Designing a helical minibinder for a Streptomyces FAD/NAD(P)-binding protein

The starting design is a 64-residue minibinder with two helices, both lying against an FAD/NAD(P)-binding domain-containing protein from Streptomyces sp. ERV7.

Target sequence: MVYALGSRAETTAVPGAAEYAHTIADFEQAVRLRHRVAEIASGGTLAVVGGGLTGVEAAAELAESHPGLRVRLFTGAEDVGAGLSPRARRHLRHALDRLGIGVHPNTAVTAVRPDGLATRDGASFAADAVVWTAGFRVPGPATTASSSSPAPTTARVPSC

Starting binder sequence: MSEEERLRRIEEKIEAFIERMKRRLDLYAKVIRDNGGGMSPSELAEEIIFDLLFSLYIFIVLIL

This is the structural model for those sequences.
Amino acid sequence: MVYALGSRAETTAVPGAAEYAHTIADFEQAVRLRHRVAEIASGGTLAVVGGGLTGVEAAAELAESHPGLRVRLFTGAEDVGAGLSPRARRHLRHALDRLGIGVHPNTAVTAVRPDGLATRDGASFAADAVVWTAGFRVPGPATTASSSSPAPTTARVPSC
Amino acid sequence: MSEEERLRRIEEKIEAFIERMKRRLDLYAKVIRDNGGGMSPSELAEEIIFDLLFSLYIFIVLIL
Repeated sequence: MVYALGSRAETTAVPGAAEYAHTIADFEQAVRLRHRVAEIASGGTLAVVGGGLTGVEAAAELAESHPGLRVRLFTGAEDVGAGLSPRARRHLRHALDRLGIGVHPNTAVTAVRPDGLATRDGASFAADAVVWTAGFRVPGPATTASSSSPAPTTARVPSC
Repeated sequence: MSEEERLRRIEEKIEAFIERMKRRLDLYAKVIRDNGGGMSPSELAEEIIFDLLFSLYIFIVLIL
């Protein structure tokens, strides 16, 4: 079963995310993102939020299909690909680096605005569109719970 | 735009997607090979299957 429901729960927890971010698992929002991306001038910026494999894939696809746009990937985790070994994560990071994708680890997004996003450290990042991928998946519940964020009240593993 | 031009653009997008998918599968082969001590094999397979389906979804909705 494709797990498309997590994006709504994640976007209501972050101010502005439901209003201004595009959750690509939601078909209507993905269509709006397609139209928005077509309007962005060369040199514009796409922010992708979420460091799981879904976020890495969204960032890579958007960067490769739109070479005139700058893609930045934000995750609250120390690195992309949580749950993978350090060596496996290095392959993901090398792939993102090869595509020119700017990776912002340890950068929890705390608000989304029409022209960008804000982070827990108080920084603001301009972006012409924000793509929200955090919460697309629920990790396996049993023996991997200890690899989750220490704070989730559900079985989900948010990556903002 | 003529129908022929529209079809040609779709063909070009499909060919580009095939090339990206080849690179994606090569990446996943490396991730699988080097994920010793990480996620279990069955969990990793589920992640990869979902990600391949998600890539196709992204292509259909956002790119094509």

On the binder's first helix, Arg20, Arg23 and Arg24 form salt bridges with an acidic patch made of target Glu57, Glu61 and Glu64. Binder Tyr28 hydrogen bonds to Glu57, while Leu27 rests against target His91, Leu92 and Ala95. The second helix sets Phe54, Tyr57 and Ile58 against target Ile24 and its surroundings.

All structures here are computed, and every judgment of binding comes from a prediction about the interface, not a measurement. Each round makes substitutions in the binder and is compared with the working design, the best one so far.

What happens with glutamine in place of Tyr28 and valine in place of Glu47? The pair is predicted to be deleterious, and no reliable binding arrangement emerges. Tyr28 had hydrogen bonded to target Glu57, and Glu47 had formed a salt bridge with target Arg137. Valine carries no charge and glutamine is shorter than tyrosine, so either could be responsible.

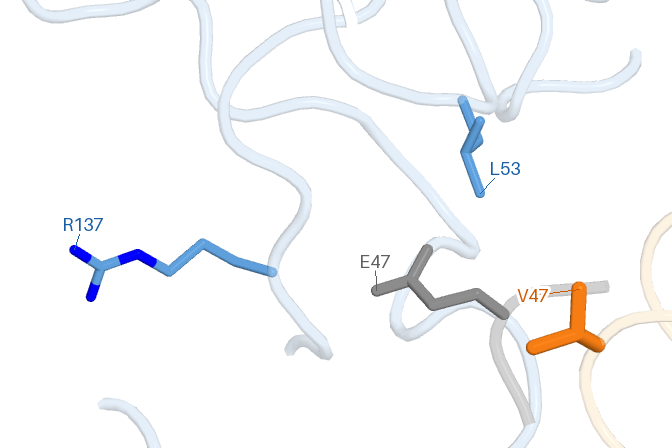
Valine in place of Glu47 near target Leu53 and Arg137, with the old side chain gray, the new one orange and target residues blue. Only one of the repeated predictions is pictured each time, with dashes for its possible hydrogen bonds; the text counts only contacts that most of the models share.

How does glutamine in place of Ile63 fare? It is a far better predicted binder and becomes the working design. Both side chains touch target Ser65, so the local contacts do not explain the gain, though an amide may suit this polar spot. Elsewhere, binder Lys13 no longer sits near the like-charged target Arg34, and binder Leu44 reaches target Leu84.

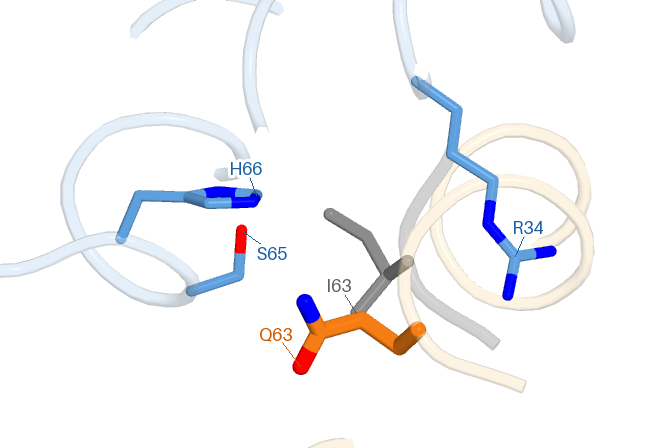
Glutamine in place of Ile63, with target Arg34, Ser65 and His66.

What about glycine in place of Arg23 with glutamine in place of Asn35? These are predicted to destabilize the complex greatly. Gln35 retains the asparagine's contacts with target Leu84 and Ser85 and adds a hydrogen bond to the backbone of Gly83. Glycine, however, gives up the salt bridge to target Glu64 and tends to weaken helices, making it the likelier cause.

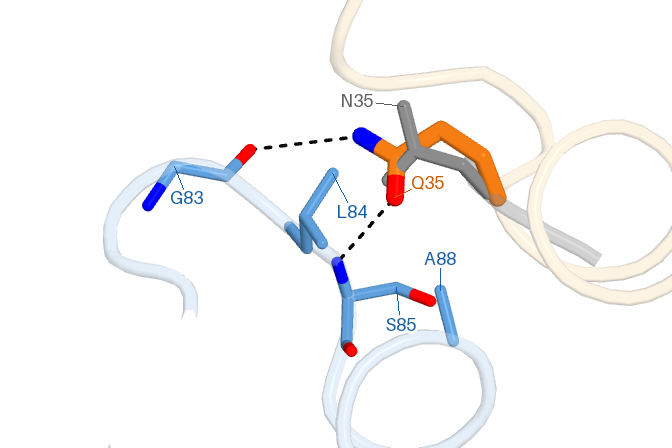
Glutamine in place of Asn35, with target Gly83, Leu84, Ser85 and Ala88.

What follows from asparagine in place of Ser55 and phenylalanine in place of Tyr57? The combination is predicted to be very damaging. Asn55 touches target Glu57 but lacks the serine's hydrogen bond to it. Phe57 stays against target Phe27 but, having no hydroxyl, cannot bond to the backbone of Asp26 and Phe27 as tyrosine did. Either loss may matter.

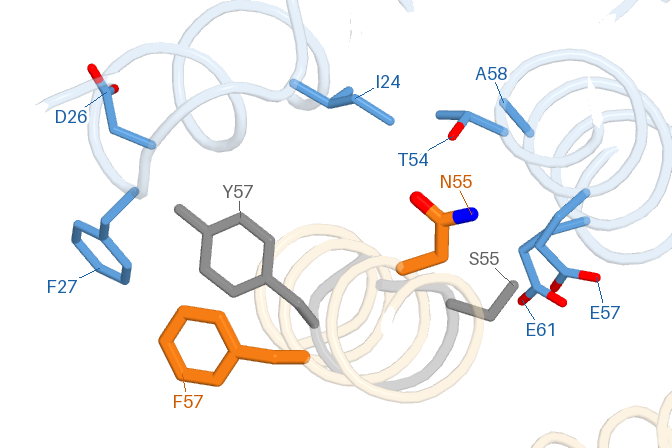
Asparagine in place of Ser55 and phenylalanine in place of Tyr57, near target Asp26, Phe27 and Glu57.

How does the design respond to leucine in place of Ile58 and arginine in place of Leu62? The pair is predicted to be beneficial, and both are carried forward. Position 58 shifts from target Ile24 and Ala58 to Ala30 and Leu33, still a nonpolar setting. Arg62 leaves target Leu33 and Arg34, keeps His66 and hydrogen bonds to the backbone of Ser65. A long polar side chain plausibly suits that edge, but the credit cannot be divided.

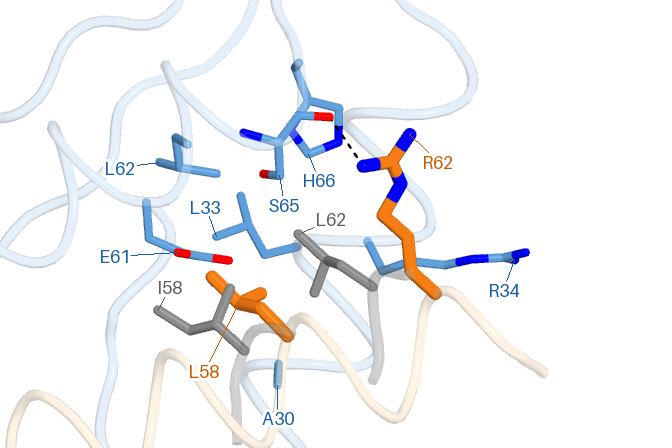
Leucine in place of Ile58 and arginine in place of Leu62, near target Ala30, Leu33, Ser65 and His66.

What comes of aspartate in place of Phe17 and tryptophan in place of Phe54? The result is a much poorer predicted binder. Phe17 only grazed target Glu61, and aspartate makes no lasting contact while bringing negative charge toward the acidic patch. Trp54 gains a hydrogen bond to the backbone of target Ile24 but trades Gln29, Ala30 and Leu33 for Ala25 and Asp26, suggesting that the larger ring fits differently.

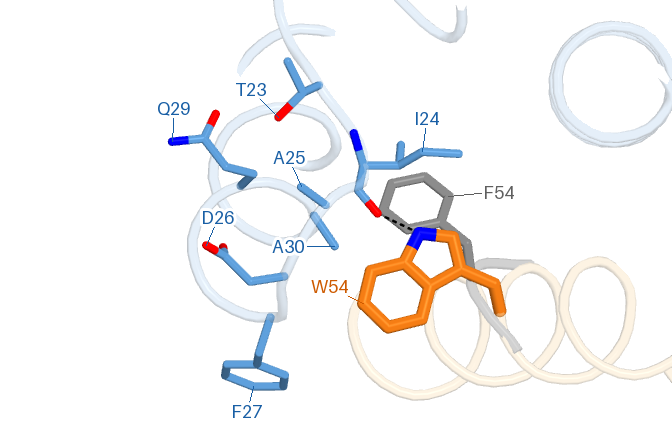
Tryptophan in place of Phe54, with target Ile24, Ala25, Asp26 and Ala30.

And aspartate in place of Glu43 with leucine in place of Ser55? A strongly deleterious effect is predicted. Position 43 has no stable contact with the target either way. Leu55 touches target Glu57 but cannot hydrogen bond to it. Asparagine also lost this bond, which suggests that the small serine hydroxyl is valuable.

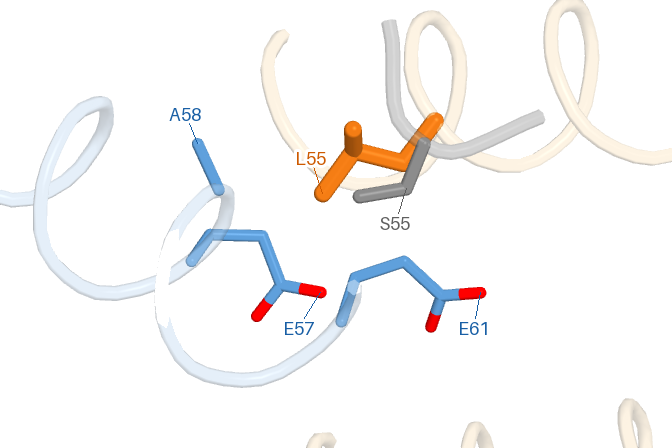
Leucine in place of Ser55, with target Glu57, Ala58 and Glu61.

What is the effect of threonine in place of Tyr28 and valine in place of Ile48? They are predicted to be highly damaging, leaving the binder without a dependable placement. Tyr28 had bonded to target Glu57, and Ile48 had leaned on target Leu53. Both replacements are shorter, and threonine's hydroxyl probably cannot reach as far as tyrosine's.

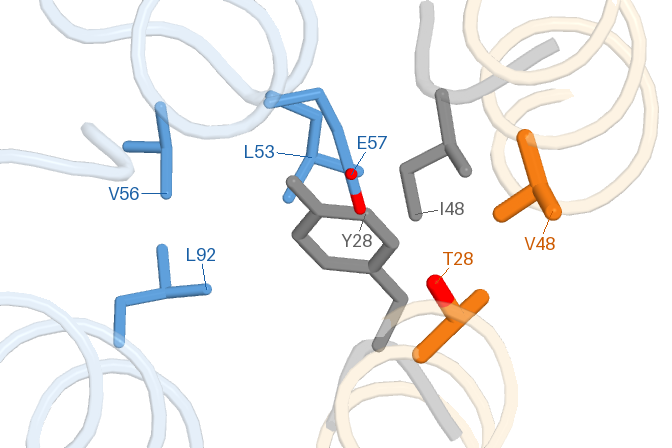
Threonine in place of Tyr28 and valine in place of Ile48, near target Leu53 and Glu57.

How do asparagine in place of Arg24 and tryptophan in place of Phe54 perform? Together they are predicted to destabilize the complex severely, and the binder's position becomes uncertain. Arg24 had formed salt bridges with target Glu57, Glu61 and Glu64, which a short, neutral amide cannot reproduce. Trp54 replaces the ring that lay by target Ile24, so it may contribute too.

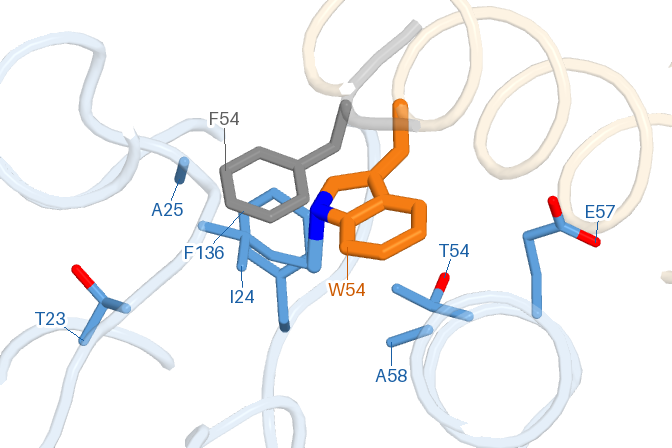
Tryptophan in place of Phe54, with target Ile24, Ala25, Thr54 and Phe136.

What do methionine in place of Leu27 and alanine in place of Tyr28 bring? This variant is a far poorer predicted binder, with no trustworthy docked structure. Methionine might preserve some of leucine's packing against target His91, Leu92 and Ala95. Alanine has nothing to offer target Glu57, so suspicion again falls on the loss of Tyr28.

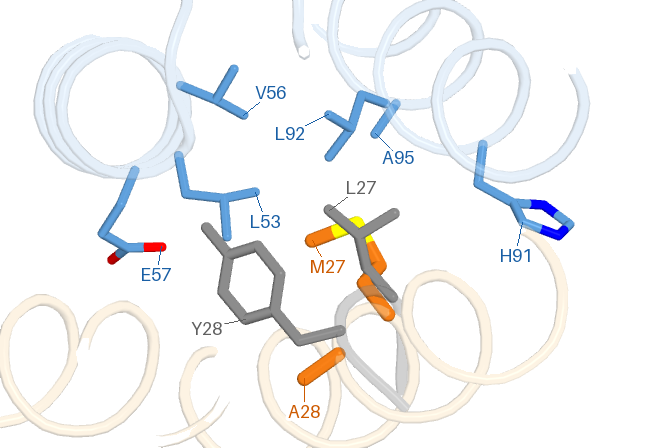
Methionine in place of Leu27 and alanine in place of Tyr28, overlaid on the working design's pose near target Glu57, His91 and Leu92.

What happens with methionine in place of Glu47 and lysine in place of Tyr57? The prediction is strongly deleterious, and the modelled complex is unreliable. Glu47 had been resting against target Leu53, and Tyr57 against target Asp26 and Phe27. Lysine might pair with the aspartate, but its charge seems ill suited to covering the phenylalanine.

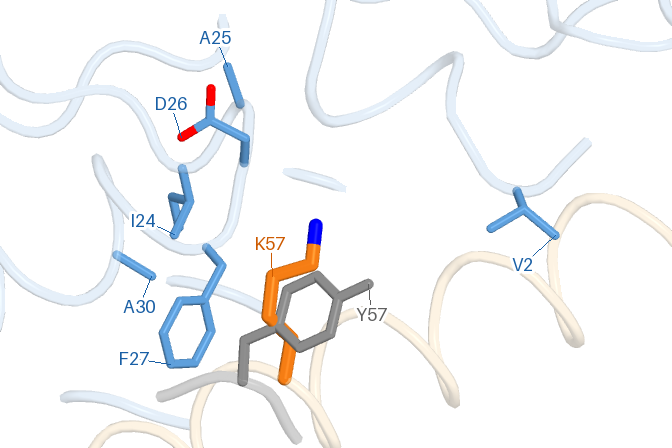
Lysine in place of Tyr57, with target Asp26, Phe27 and Ala30.

What about glutamate in place of Arg20 and asparagine in place of Asp51? These are predicted to be very damaging. Glu20 exchanges a salt bridge to target Glu61 for like-charge proximity to Glu61 and Glu64, a likely source of repulsion. Asn51 still hydrogen bonds to target Thr54 but loses the aspartate's bond to that residue's backbone.

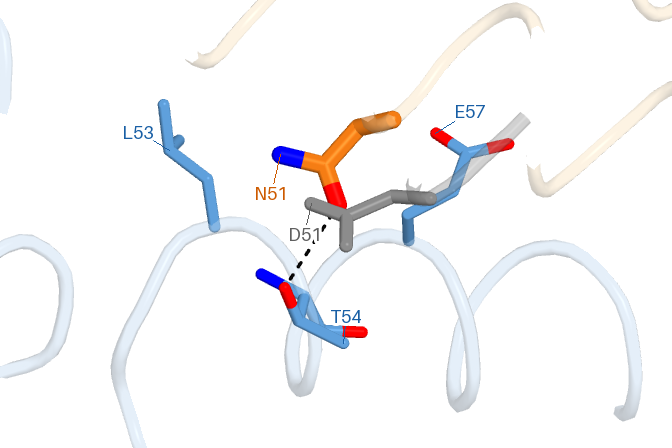
Asparagine in place of Asp51, with target Leu53, Thr54 and Glu57.

How does threonine in place of Tyr28 fare alongside methionine in place of Phe54? The pair is predicted to destabilize the complex sharply, with no convincing fit found. It removes both the tyrosine that bonded to target Glu57 and the ring that covered target Ile24, Gln29, Ala30 and Leu33. Flexible methionine may fill that space less well.

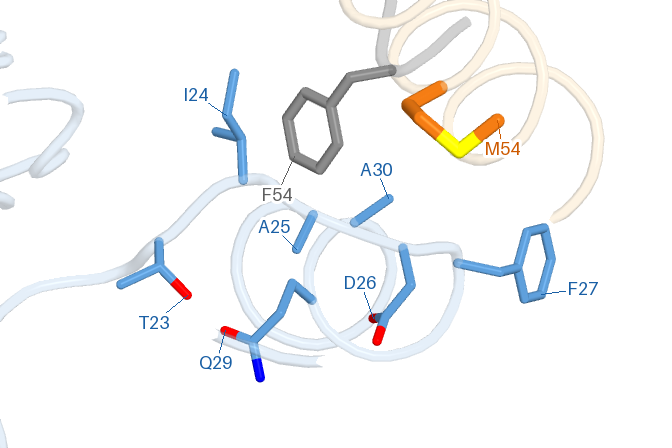
Methionine in place of Phe54, overlaid on the working design's pose near target Ile24, Gln29 and Ala30.

What follows from phenylalanine in place of Arg20 and isoleucine in place of Leu64? The design becomes a much poorer predicted binder and cannot be placed with confidence. Leu64 had no persistent target contact, whereas Arg20 formed a salt bridge with target Glu61. An uncharged ring facing the acidic patch is the more plausible problem.

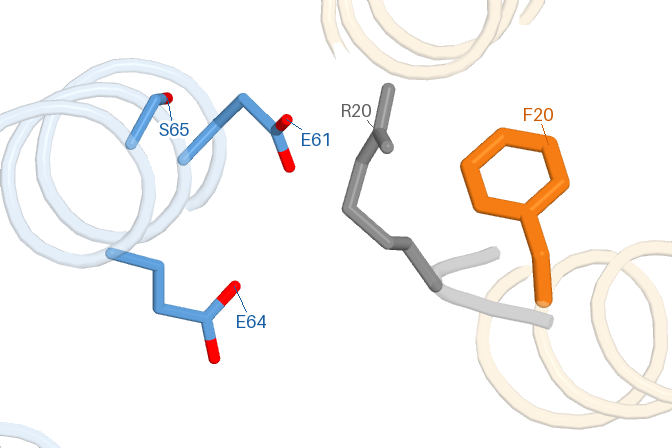
Phenylalanine in place of Arg20, with target Glu61, Glu64 and Ser65.

What does serine in place of Leu52 do? On its own, it is predicted to be highly deleterious. Leucine lay against target Glu57, which serine hardly reaches. Binder Tyr28 also loses its packing against Glu57, and binder Leu58 leaves target Leu33. The leucine's bulk may therefore brace neighboring side chains as well as touch the target.

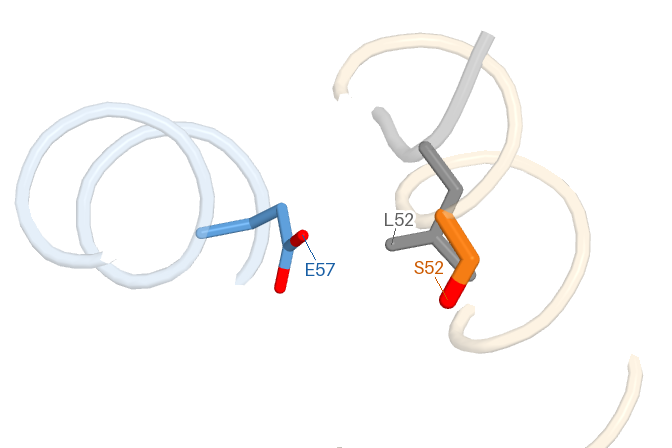
Serine in place of Leu52, with target Glu57.

How about lysine in place of Glu15 and leucine in place of Tyr57? The pair is predicted to be advantageous and joins the working design. Position 15 makes no sustained target contact before or after. Leu57 keeps target Asp26 and Phe27 and adds Ala30, while binder Leu58 reaches target Ile24 and binder Leu64 meets Phe27. Leucine may fit this largely nonpolar patch better, although the added positive charge could also help.

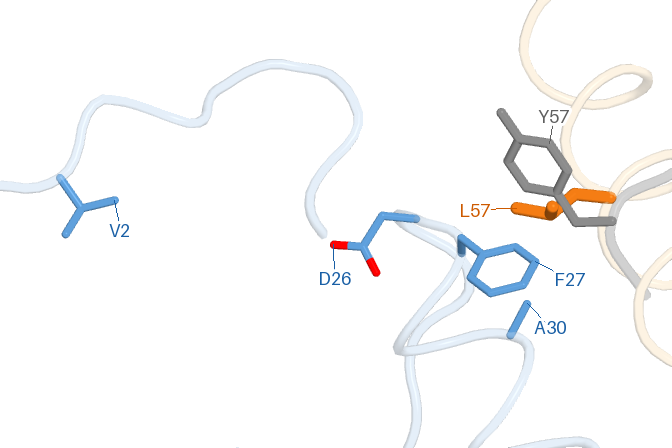
Leucine in place of Tyr57, with target Asp26, Phe27 and Ala30.

What results from asparagine in place of Arg24 and leucine in place of Glu47? Severe damage is predicted, and no credible binding geometry appears. Glu47 had touched target Leu53 and Val138, and Arg24 had bridged the glutamates of the acidic patch. The lost arginine is a natural suspect, but every variant replacing Glu47 has also lacked a reliable placement.

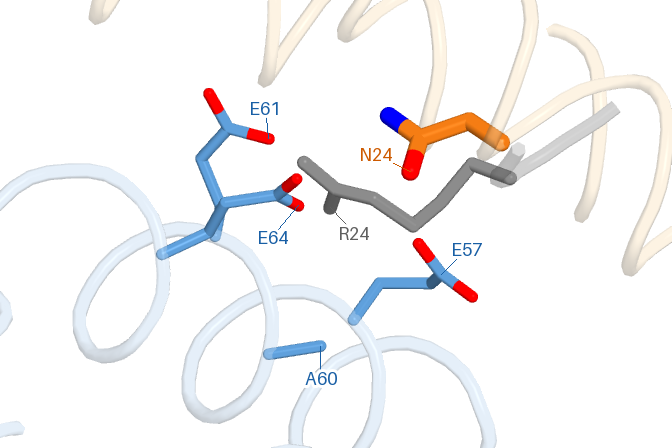
Asparagine in place of Arg24, with target Glu57, Ala60, Glu61 and Glu64.

What is the effect of asparagine in place of Arg20 and alanine in place of Asp51? This is a poorer predicted binder, and neither substitution is kept. Asn20 hydrogen bonds to target Glu64 but forfeits the salt bridge to Glu61. Ala51 touches target Leu53 and Glu57 but loses the hydrogen bonds to Thr54. The new contacts apparently do not make up the difference.

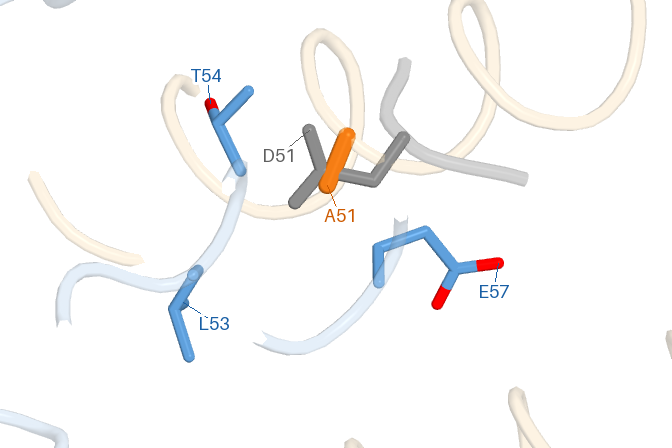
Alanine in place of Asp51, with target Leu53, Thr54 and Glu57.

The best design overall comes from round 16 and carries Lys15, Leu57, Leu58, Arg62 and Gln63. It is a far better predicted binder than the start, with a confidently modelled interface.

Final binder sequence: MSEEERLRRIEEKIKAFIERMKRRLDLYAKVIRDNGGGMSPSELAEEIIFDLLFSLLLFIVRQL

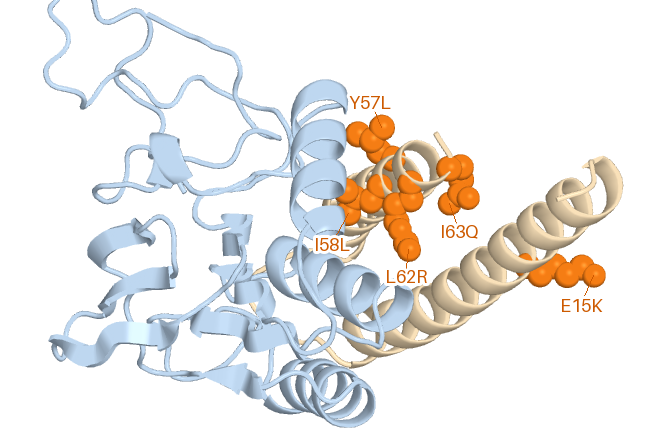
The final complex, with the target pale blue, the binder pale orange and side chains that differ from the start as orange spheres.

The predictions favor arginines at binder positions 20, 23 and 24, facing target Glu57, Glu61 and Glu64. They also favor Tyr28 and Ser55 as hydrogen bond donors to target Glu57, the bulk of Leu52 beside them, Asp51 bonded to target Thr54, and keeping Glu47. Nonpolar contact comes from binder Leu27 near target Leu92, and from Phe54, Leu57 and Leu58 over the target's Ile24, Phe27 and Ala30 region. Near target Ser65, the polar Arg62 and Gln63 are preferred.

The changes to avoid are removing or reversing positive charge opposite the acidic patch, shortening Tyr28 or Leu52, enlarging Ser55, and exchanging Phe54 for tryptophan or methionine. Only the substitutions at binder positions 52 and 63 were tested alone, so the other preferences are inferred from paired changes and modelled contacts.